Designing a minibinder against a Saccharopolyspora monooxygenase

The target is an antibiotic biosynthesis monooxygenase from Saccharopolyspora, or possibly one domain of it: MRGIDEVVPGIERPGLVRYRLRGSIVAPDQRPANLVAVRTVDTDGHDAARHLVTDVHDRIAGPPLPQGLVAAHFHISTDGTRVLLYEEWTDAESATTSTHHTEPLTPSNLYHLHRSLTRVS

The starting binder has 65 residues: QIFRFDFKGKRVTATILRPKKKKGPPRYYLVLTIYNDDDDDDDDNEVYTLNFPESELPEVIRALQ

Co-folded model of the target and the binder:
Amino acid sequence: MRGIDEVVPGIERPGLVRYRLRGSIVAPDQRPANLVAVRTVDTDGHDAARHLVTDVHDRIAGPPLPQGLVAAHFHISTDGTRVLLYEEWTDAESATTSTHHTEPLTPSNLYHLHRSLTRVS
Amino acid sequence: QIFRFDFKGKRVTATILRPKKKKGPPRYYLVLTIYNDDDDDDDDNEVYTLNFPESELPEVIRALQ
């Protein structure tokens, strides 16, 4: 039987979005990621989402990497209607200076890590 | 509806993000990664996100425990 569907969070709620990771850029250093930016944009299907991810990935990855970038993780929602970029930064100034690399994804608030939990049910 | 997460024995990482600066009550992000078994060669881990108001933070944390 399909147990995978049963491991999905057991409620639907407005604002809950399911993604698959589709690409990553990881800086070669090991500096801690003190800040996170989350950026999204709606897309018209999987092809549009993939093209957007490729375009933004290439802009960010092109040498040199933006100063202060620790990692960038690209996600496409399972229905292909949204892209989410999860960015990890060393500091707020670096993250703010690099915002233009991510057009047309929207500007994001910067976030601190509040809580991290790892578990097996 | 009350938040309930059923992980069915899979390994899960949950990250709660608090906005650095916000006028008014902050809205948080939950990023939930559910790690899949390796018998699905093409499947990546599933990532769920939820944006929620601060008033729901205790309920979200409780649902993850």

The site centers on two stretches of target strand, around Val17–Tyr19 and His112–Arg119, each paired with a binder strand through backbone hydrogen bonds. Nearby lie target Val36, Val38, Tyr86 and Tyr111. All structures and binding outcomes here come from computation, and none has been measured. Every mutation is in the binder, and each variant is built from and compared with the running best, initially the starting design.

1. Problem: Ile16 pairs with and rests against target His114 and Arg115. Tyr48 touches target Val8, Leu16 and Arg18, hydrogen-bonding to the last. What follows from Ile16→Lys with Tyr48→Leu? Solution: Predicted affinity decreases sharply, and the model cannot place the binder reliably. A positive charge beside target Arg115 may be unwelcome, but either mutation could be responsible.

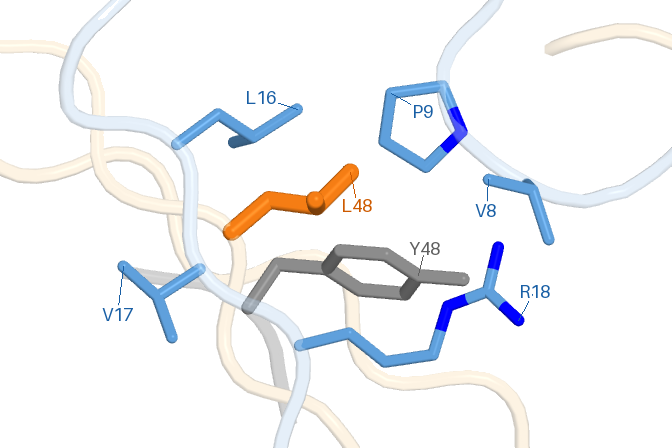
Tyr48→Leu laid onto the earlier pose near target Val8, Leu16 and Arg18, with the old side chain gray, the new one orange and the target blue. Here and below, any dashes link polar atoms that lie close in one sampled model; only those that persist from model to model count as bonds in the text.

2. Problem: Thr13 grazes target Ser116–Thr118, while Leu50 lies against target Arg13 and Leu16. How do Thr13→Tyr and Leu50→Ser fare? Solution: The variant comes out behind in the prediction. Tyr13 rests on target Ser116, and Ser50 hydrogen-bonds to target Arg13 but leaves Leu16. That bond may be poor compensation for lost hydrophobic contact.

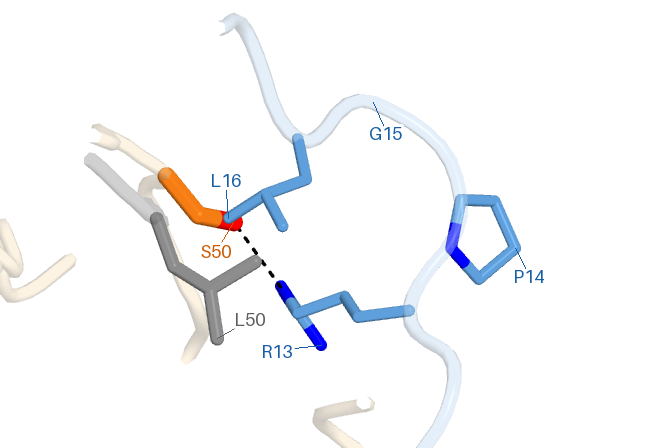
Leu50→Ser beside target Arg13 and Leu16.

3. Problem: Leu17 sits among target Val36, Tyr111 and Leu113, and Tyr48 meets target Val8, Leu16 and Arg18. What do Leu17→Phe and Tyr48→Phe do? Solution: Predicted affinity decreases. Phe17 additionally reaches target Tyr86, while Phe48 keeps only Arg18, without the hydrogen bond. The ring at 17 may fit less well despite its reach, though the losses at 48 cloud the comparison.

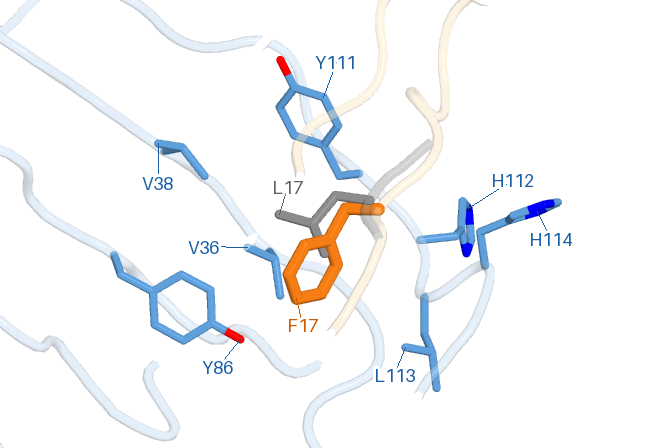
Leu17→Phe among target Val36, Tyr86, Tyr111 and Leu113.

4. Problem: Ile2 has no steady contact, Val12 pairs with target Arg119, Glu46 forms a salt bridge with target Arg20, and Val47 pairs with target Tyr19 and touches His75. What about Ile2→Val, Val12→Gln, Glu46→Tyr and Val47→Lys? Solution: This set falls behind in the prediction. Gln12 adds hydrogen bonds to target Arg119 and Ser121, Tyr46 bonds to target Arg18 and Arg20, and Lys47 keeps the old contacts. Losing the salt bridge and placing lysine in an arginine-rich region may outweigh the gains.

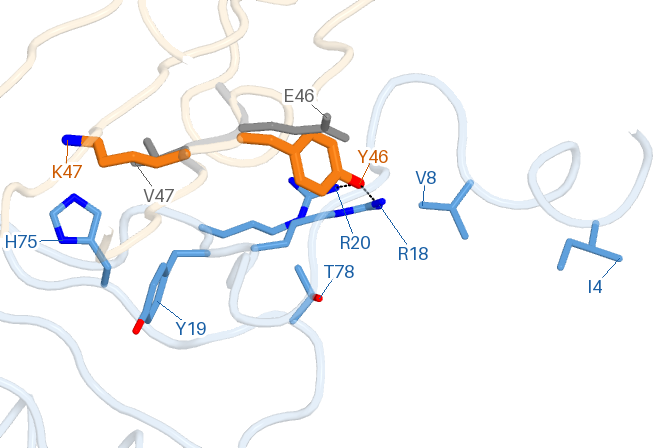
Glu46→Tyr and Val47→Lys near target Arg18, Tyr19, Arg20 and His75.

5. Problem: Loop residue Phe3 leans on target Arg13. Asp6, Asn45 and Gln65 only skim the target, near Gly10, Arg20 and Arg119 respectively. Do Phe3→Gly, Asp6→Leu, Asn45→Asp and Gln65→His matter? Solution: Predicted affinity is essentially unchanged, so the running best stays. Gly3 loses contact, while Leu6 finds target Glu6 and Val7, Asp45 pairs with target Leu21, and His65 meets target Leu117. These loop contacts may be minor or may cancel.

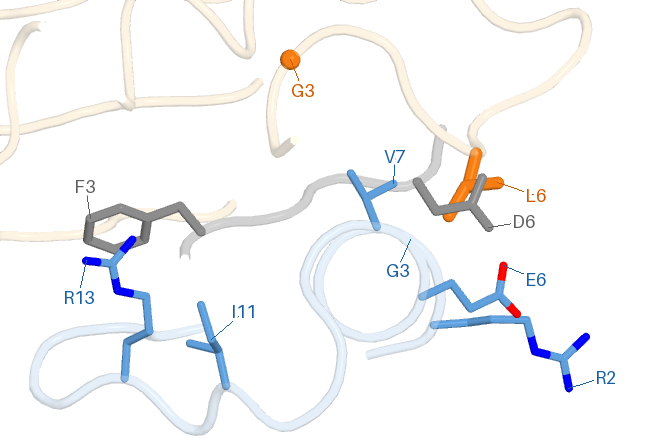
Asp6→Leu and Phe3→Gly near target Glu6, Val7 and Arg13.

6. Problem: Phe5 brushes target Gly10. Along the binder's first strand, Ala14 pairs with target Leu117, Ile16 with target His114 and Arg115, and Pro19 rests on target Tyr111. What comes of Phe5→His, Ala14→Glu, Ile16→Val and Pro19→Ile? Solution: The prediction puts this variant far behind, with no dependable binding geometry. Several changes along one paired strand plausibly disturb its fit, but none can be singled out.

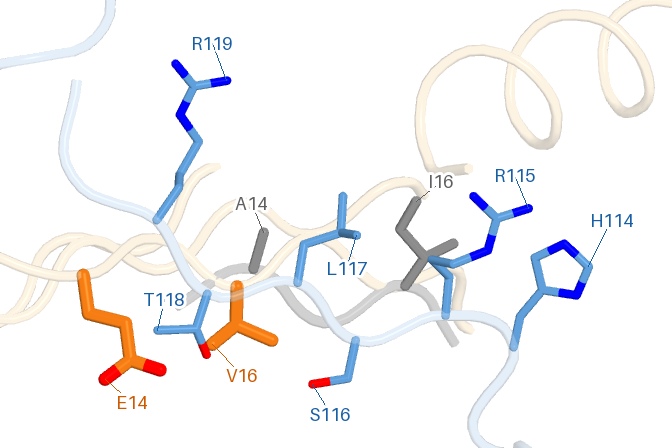
Ile16→Val and Ala14→Glu laid onto the earlier pose along target His114–Arg119.

7. Problem: Leu17 occupies the patch formed by target Val36, Tyr111 and Leu113, and Leu64 covers target Leu117. Asp44 and Phe52 graze target Arg20 and Arg13, respectively. How do Leu17→Gln, Asp44→Asn, Phe52→Trp and Leu64→Met perform? Solution: There is a large decrease in predicted affinity, and the binder's placement becomes uncertain. Glutamine is a reasonable suspect, since burying a polar amide against a hydrophobic patch is usually costly.

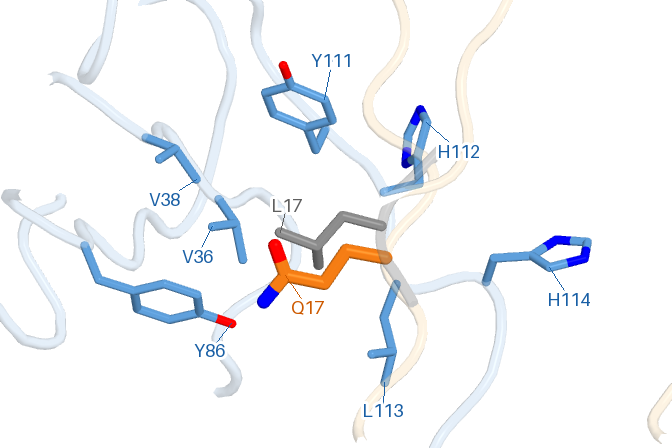
Leu17→Gln laid onto the earlier pose near target Val36, Tyr111 and Leu113.

8. Problem: Gly9 just reaches target Ser121, and Leu17 contacts target Val36, Tyr111 and Leu113. What happens with Gly9→Ala and Leu17→Val? Solution: Predicted affinity decreases. The Ala9 backbone bonds to target Ser121, and Val17 keeps leucine's partners, but binder Thr15 loses target Leu113. The shorter valine may fill the patch less completely.

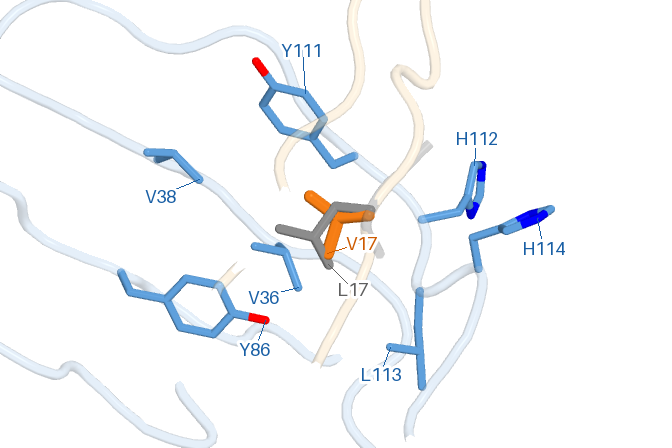
Leu17→Val among target Val36, Tyr111 and Leu113.

9. Problem: Lys10 lightly touches target Arg119–Ser121, and Asn51 skims target Arg13 and Gly15. Where do Lys10→Leu and Asn51→Thr lead? Solution: The variant comes out ahead in the prediction and becomes the running best. Leu10 settles against target Val7 and bonds through its backbone to target Ser121, while Thr51 remains marginal. Binder Thr13 gains a hydrogen bond to target Thr118, and binder Asn45 pairs with target Leu21. Removing a positive charge near target Arg119 may help, though the two mutations are not separated.

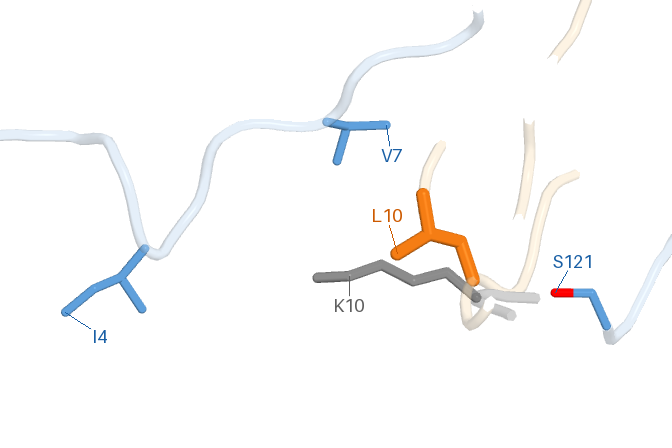
Lys10→Leu near target Ile4, Val7 and Ser121.

10. Problem: Ala14 pairs with target Leu117, while Arg18 pairs with target His112 and lies against His114. What is the effect of Ala14→Leu and Arg18→Ile? Solution: Predicted affinity decreases. Both new residues keep the old contacts, but binder Ile16 loses its side-chain contact with target Arg115, and binder Leu57 leaves target His114. The substitutions may displace their neighbors while the backbone pairing holds.

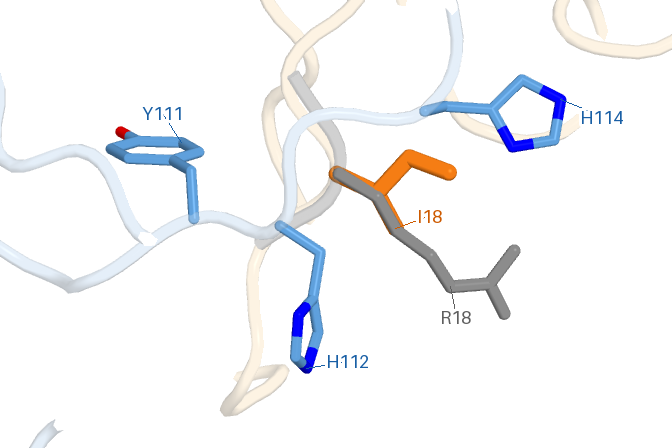
Arg18→Ile beside target Tyr111, His112 and His114.

11. Problem: Asp6 skims target Val8–Gly10, and the Phe7 backbone bonds to target Ser121. Leu17 sits on target Val36, Tyr111 and Leu113, and Tyr48 on target Leu16 and Arg18. How do Asp6→Gln, Phe7→Asn, Leu17→Ile and Tyr48→Lys compare? Solution: They land far behind in the prediction, with no trustworthy complex. Lysine could repel target Arg18, and isoleucine's different branching could fit the patch poorly. Both explanations are conjectures.

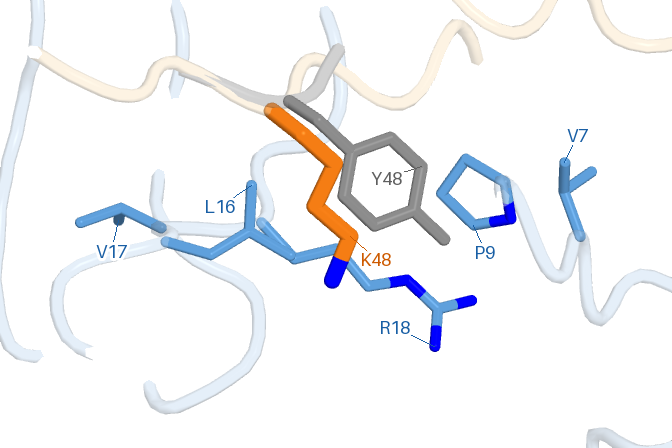
Tyr48→Lys laid onto the earlier pose near target Leu16 and Arg18.

12. Problem: Phe3 rests on target Arg13, and Val12 pairs with target Arg119. What do Phe3→Ile and Val12→Pro bring? Solution: Predicted affinity decreases steeply. Ile3 has no steady contact. Pro12 retains a backbone bond, but its binder neighbors Arg11 and Thr13 lose target Val120 and Thr118, respectively. Proline, rigid and lacking an amide hydrogen, probably distorts the strand, especially as glycine at position 3 is tolerated in variant 5.

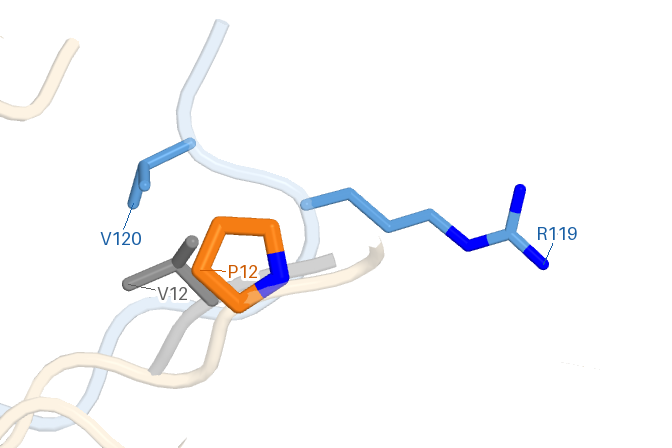
Val12→Pro beside target Arg119 and Val120.

13. Problem: Phe5 touches target Ile11, Val12 pairs with target Arg119, Pro19 rests on target Tyr111, and Leu57 meets target His114. What results from Phe5→Met, Val12→Lys, Pro19→Asp and Leu57→Trp? Solution: The variant comes out far behind in the prediction. Asp19 and Trp57 keep the old partners and Met5 loosens its hold, while Lys12 brings a like charge close to target Arg119. Repulsion may contribute, as may the loosening along the strand at binder Thr13, Thr15 and Ile16.

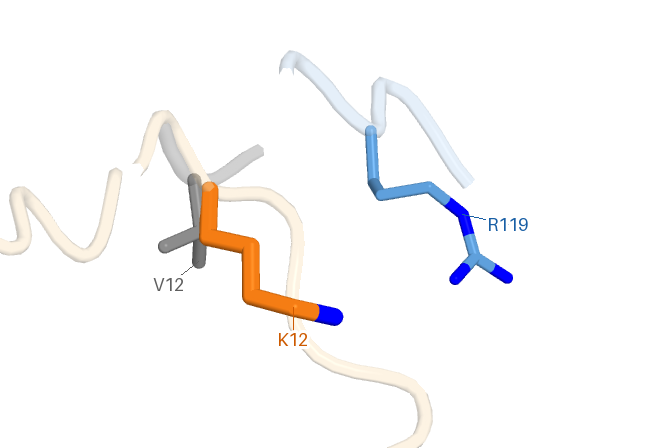
Val12→Lys beside target Arg119.

14. Problem: Phe3 touches target Arg13, the Phe7 backbone bonds to target Ser121, Thr15 meets target Leu113, and Tyr29 lies on target Val38 and Tyr111. What about Phe3→Tyr, Phe7→Leu, Thr15→Arg and Tyr29→Leu? Solution: Predicted affinity increases, and all four are carried forward. Tyr3 makes no steady contact, Leu7 lies along target Arg119, and Arg15 and Leu29 keep their predecessors' partners. Binder Tyr28 and Val31 regain target His114 and Tyr86, respectively. Leucine at 29 may let that strand settle closer, but no mutation can claim the credit alone.

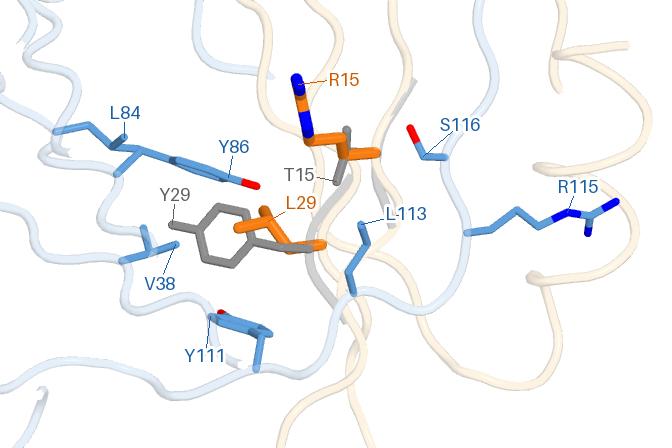
Thr15→Arg and Tyr29→Leu near target Val38, Tyr86, Tyr111 and Leu113.

15. Problem: Val12 pairs with target Arg119, and Tyr48 contacts target Leu16 and Arg18. How do Val12→Ser and Tyr48→Met turn out? Solution: The pair comes out ahead in the prediction, giving a new running best. Ser12 preserves the pairing, Met48 reaches target Ile4 instead of tyrosine's partners, and the binder's Leu64 backbone bonds to target Arg119. A small neutral residue may leave room around that arginine, while flexible methionine may suit the nonpolar surface at Ile4.

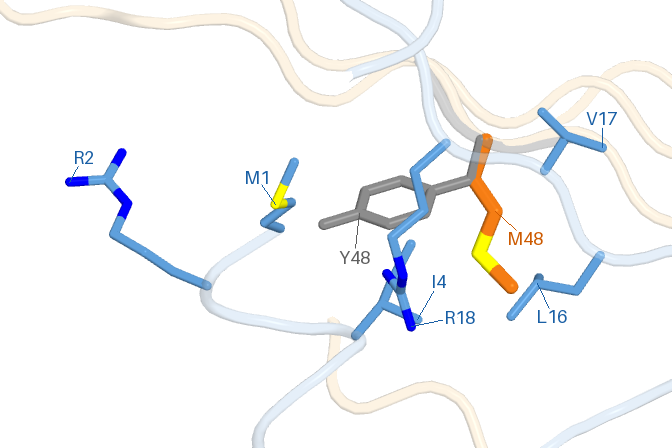
Tyr48→Met near target Ile4, Leu16 and Arg18.

16. Problem: Leu10 now only grazes target Gly3 and Arg119. Arg15 touches target Leu113, Arg18 pairs with target His112, and the Asp44 backbone bonds to target Arg20. What follows from Leu10→Ile, Arg15→Tyr, Arg18→Gln and Asp44→Ser? Solution: Predicted affinity decreases. Tyr15 adds target Ser116 and Gln18 stays paired, but Ser44 loses the bond to target Arg20, and binder Thr13 and Asn45 loosen from target Thr118 and Leu21. These scattered losses may add up.

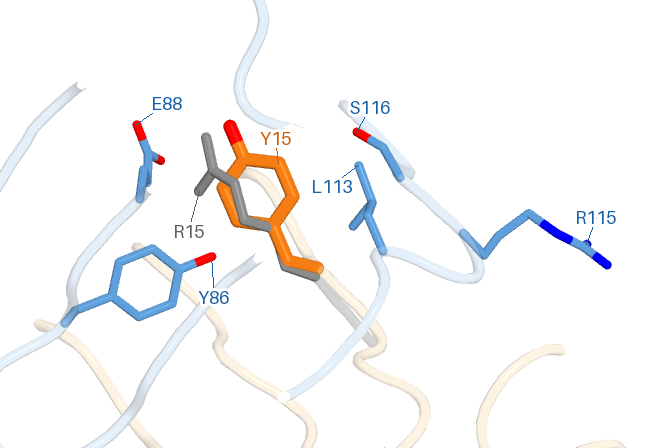
Arg15→Tyr near target Glu88, Leu113 and Ser116.

17. Problem: Tyr28 rests on target His114, and Met48 on target Ile4. Do Tyr28→Asn and Met48→Val shift the balance? Solution: Predicted affinity holds about level, and neither is kept. Asn28 loses contact, but binder Arg18 takes up target His114. Val48 meets target Val7 and Leu16, and binder Glu46 forms a salt bridge with target Arg18. Position 48 apparently has alternative nonpolar partners.

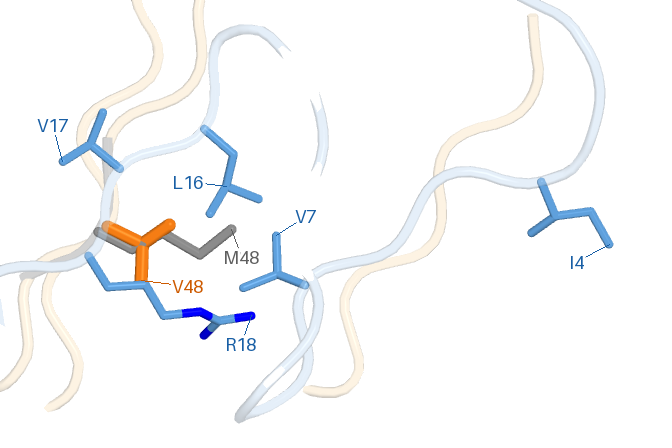
Met48→Val near target Ile4, Val7 and Leu16.

18. Problem: Asn45 pairs with and touches target Leu21, while Thr51 pairs with target Gly15. What do Asn45→Asp and Thr51→Asn change? Solution: The prediction shows no real difference, so the running best stays. Both retain their contacts, although binder Met48 leaves target Ile4. Backbone bonds probably matter more here than side-chain identity, which hints that Leu10 is the more useful mutation in variant 9.

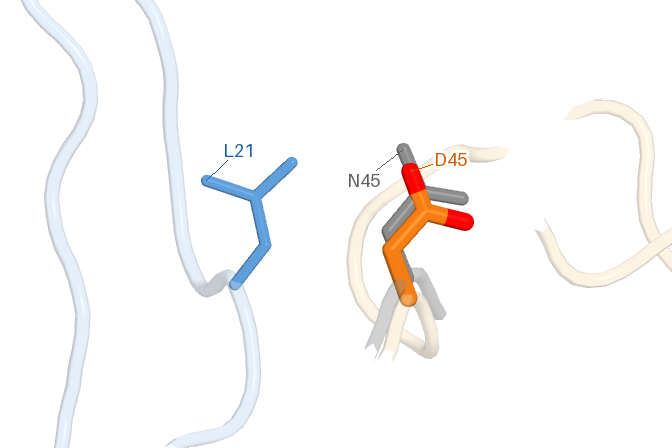
Asn45→Asp beside target Leu21.

The overall best is variant 15, which carries Phe3→Tyr, Phe7→Leu, Lys10→Leu, Val12→Ser, Thr15→Arg, Tyr29→Leu, Tyr48→Met and Asn51→Thr. It comes out far ahead of the start in the prediction, with a confidently modelled interface.

Its sequence is: QIYRFDLKGLRSTARILRPKKKKGPPRYLLVLTIYNDDDDDDDDNEVMTLTFPESELPEVIRALQ

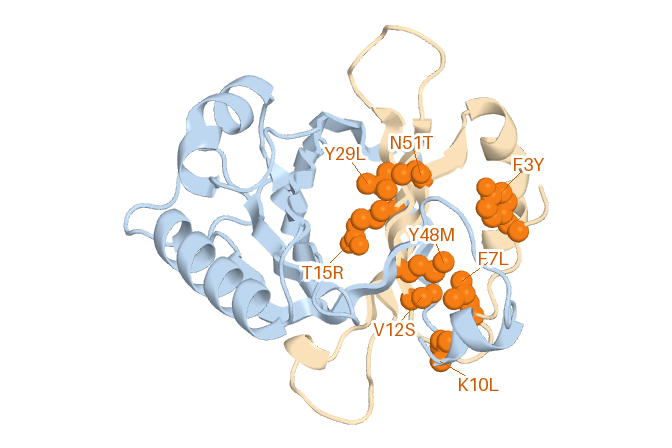
The final complex, with the target pale blue, the binder pale orange and side chains that differ from the start as orange spheres.

What does this target want from a binder? The predictions favor two intact strand pairings: binder residues 12–20 along target Leu110–Arg119, and binder residues 45–51 along target Gly15–Leu21. They favor nonpolar side chains around them: Leu17, Pro19 and Leu29 on the patch around target Tyr111, Ile16 and Leu57 at target His114, Leu50 on target Leu16, and Leu64 on target Leu117. Every variant replacing Leu17 falls behind.

Near target Arg119, the predictions favor neutral residues, with serine at 12 and leucine at 7 and 10. Position 48 accepts methionine or valine, position 15 accommodates arginine, and positions 45 and 51 tolerate similar polar residues. They disfavor proline at 12, a polar residue at 17, and lysine close to target arginines at 12, 16 or 48. Because mutations always arrive in groups, each preference remains an inference.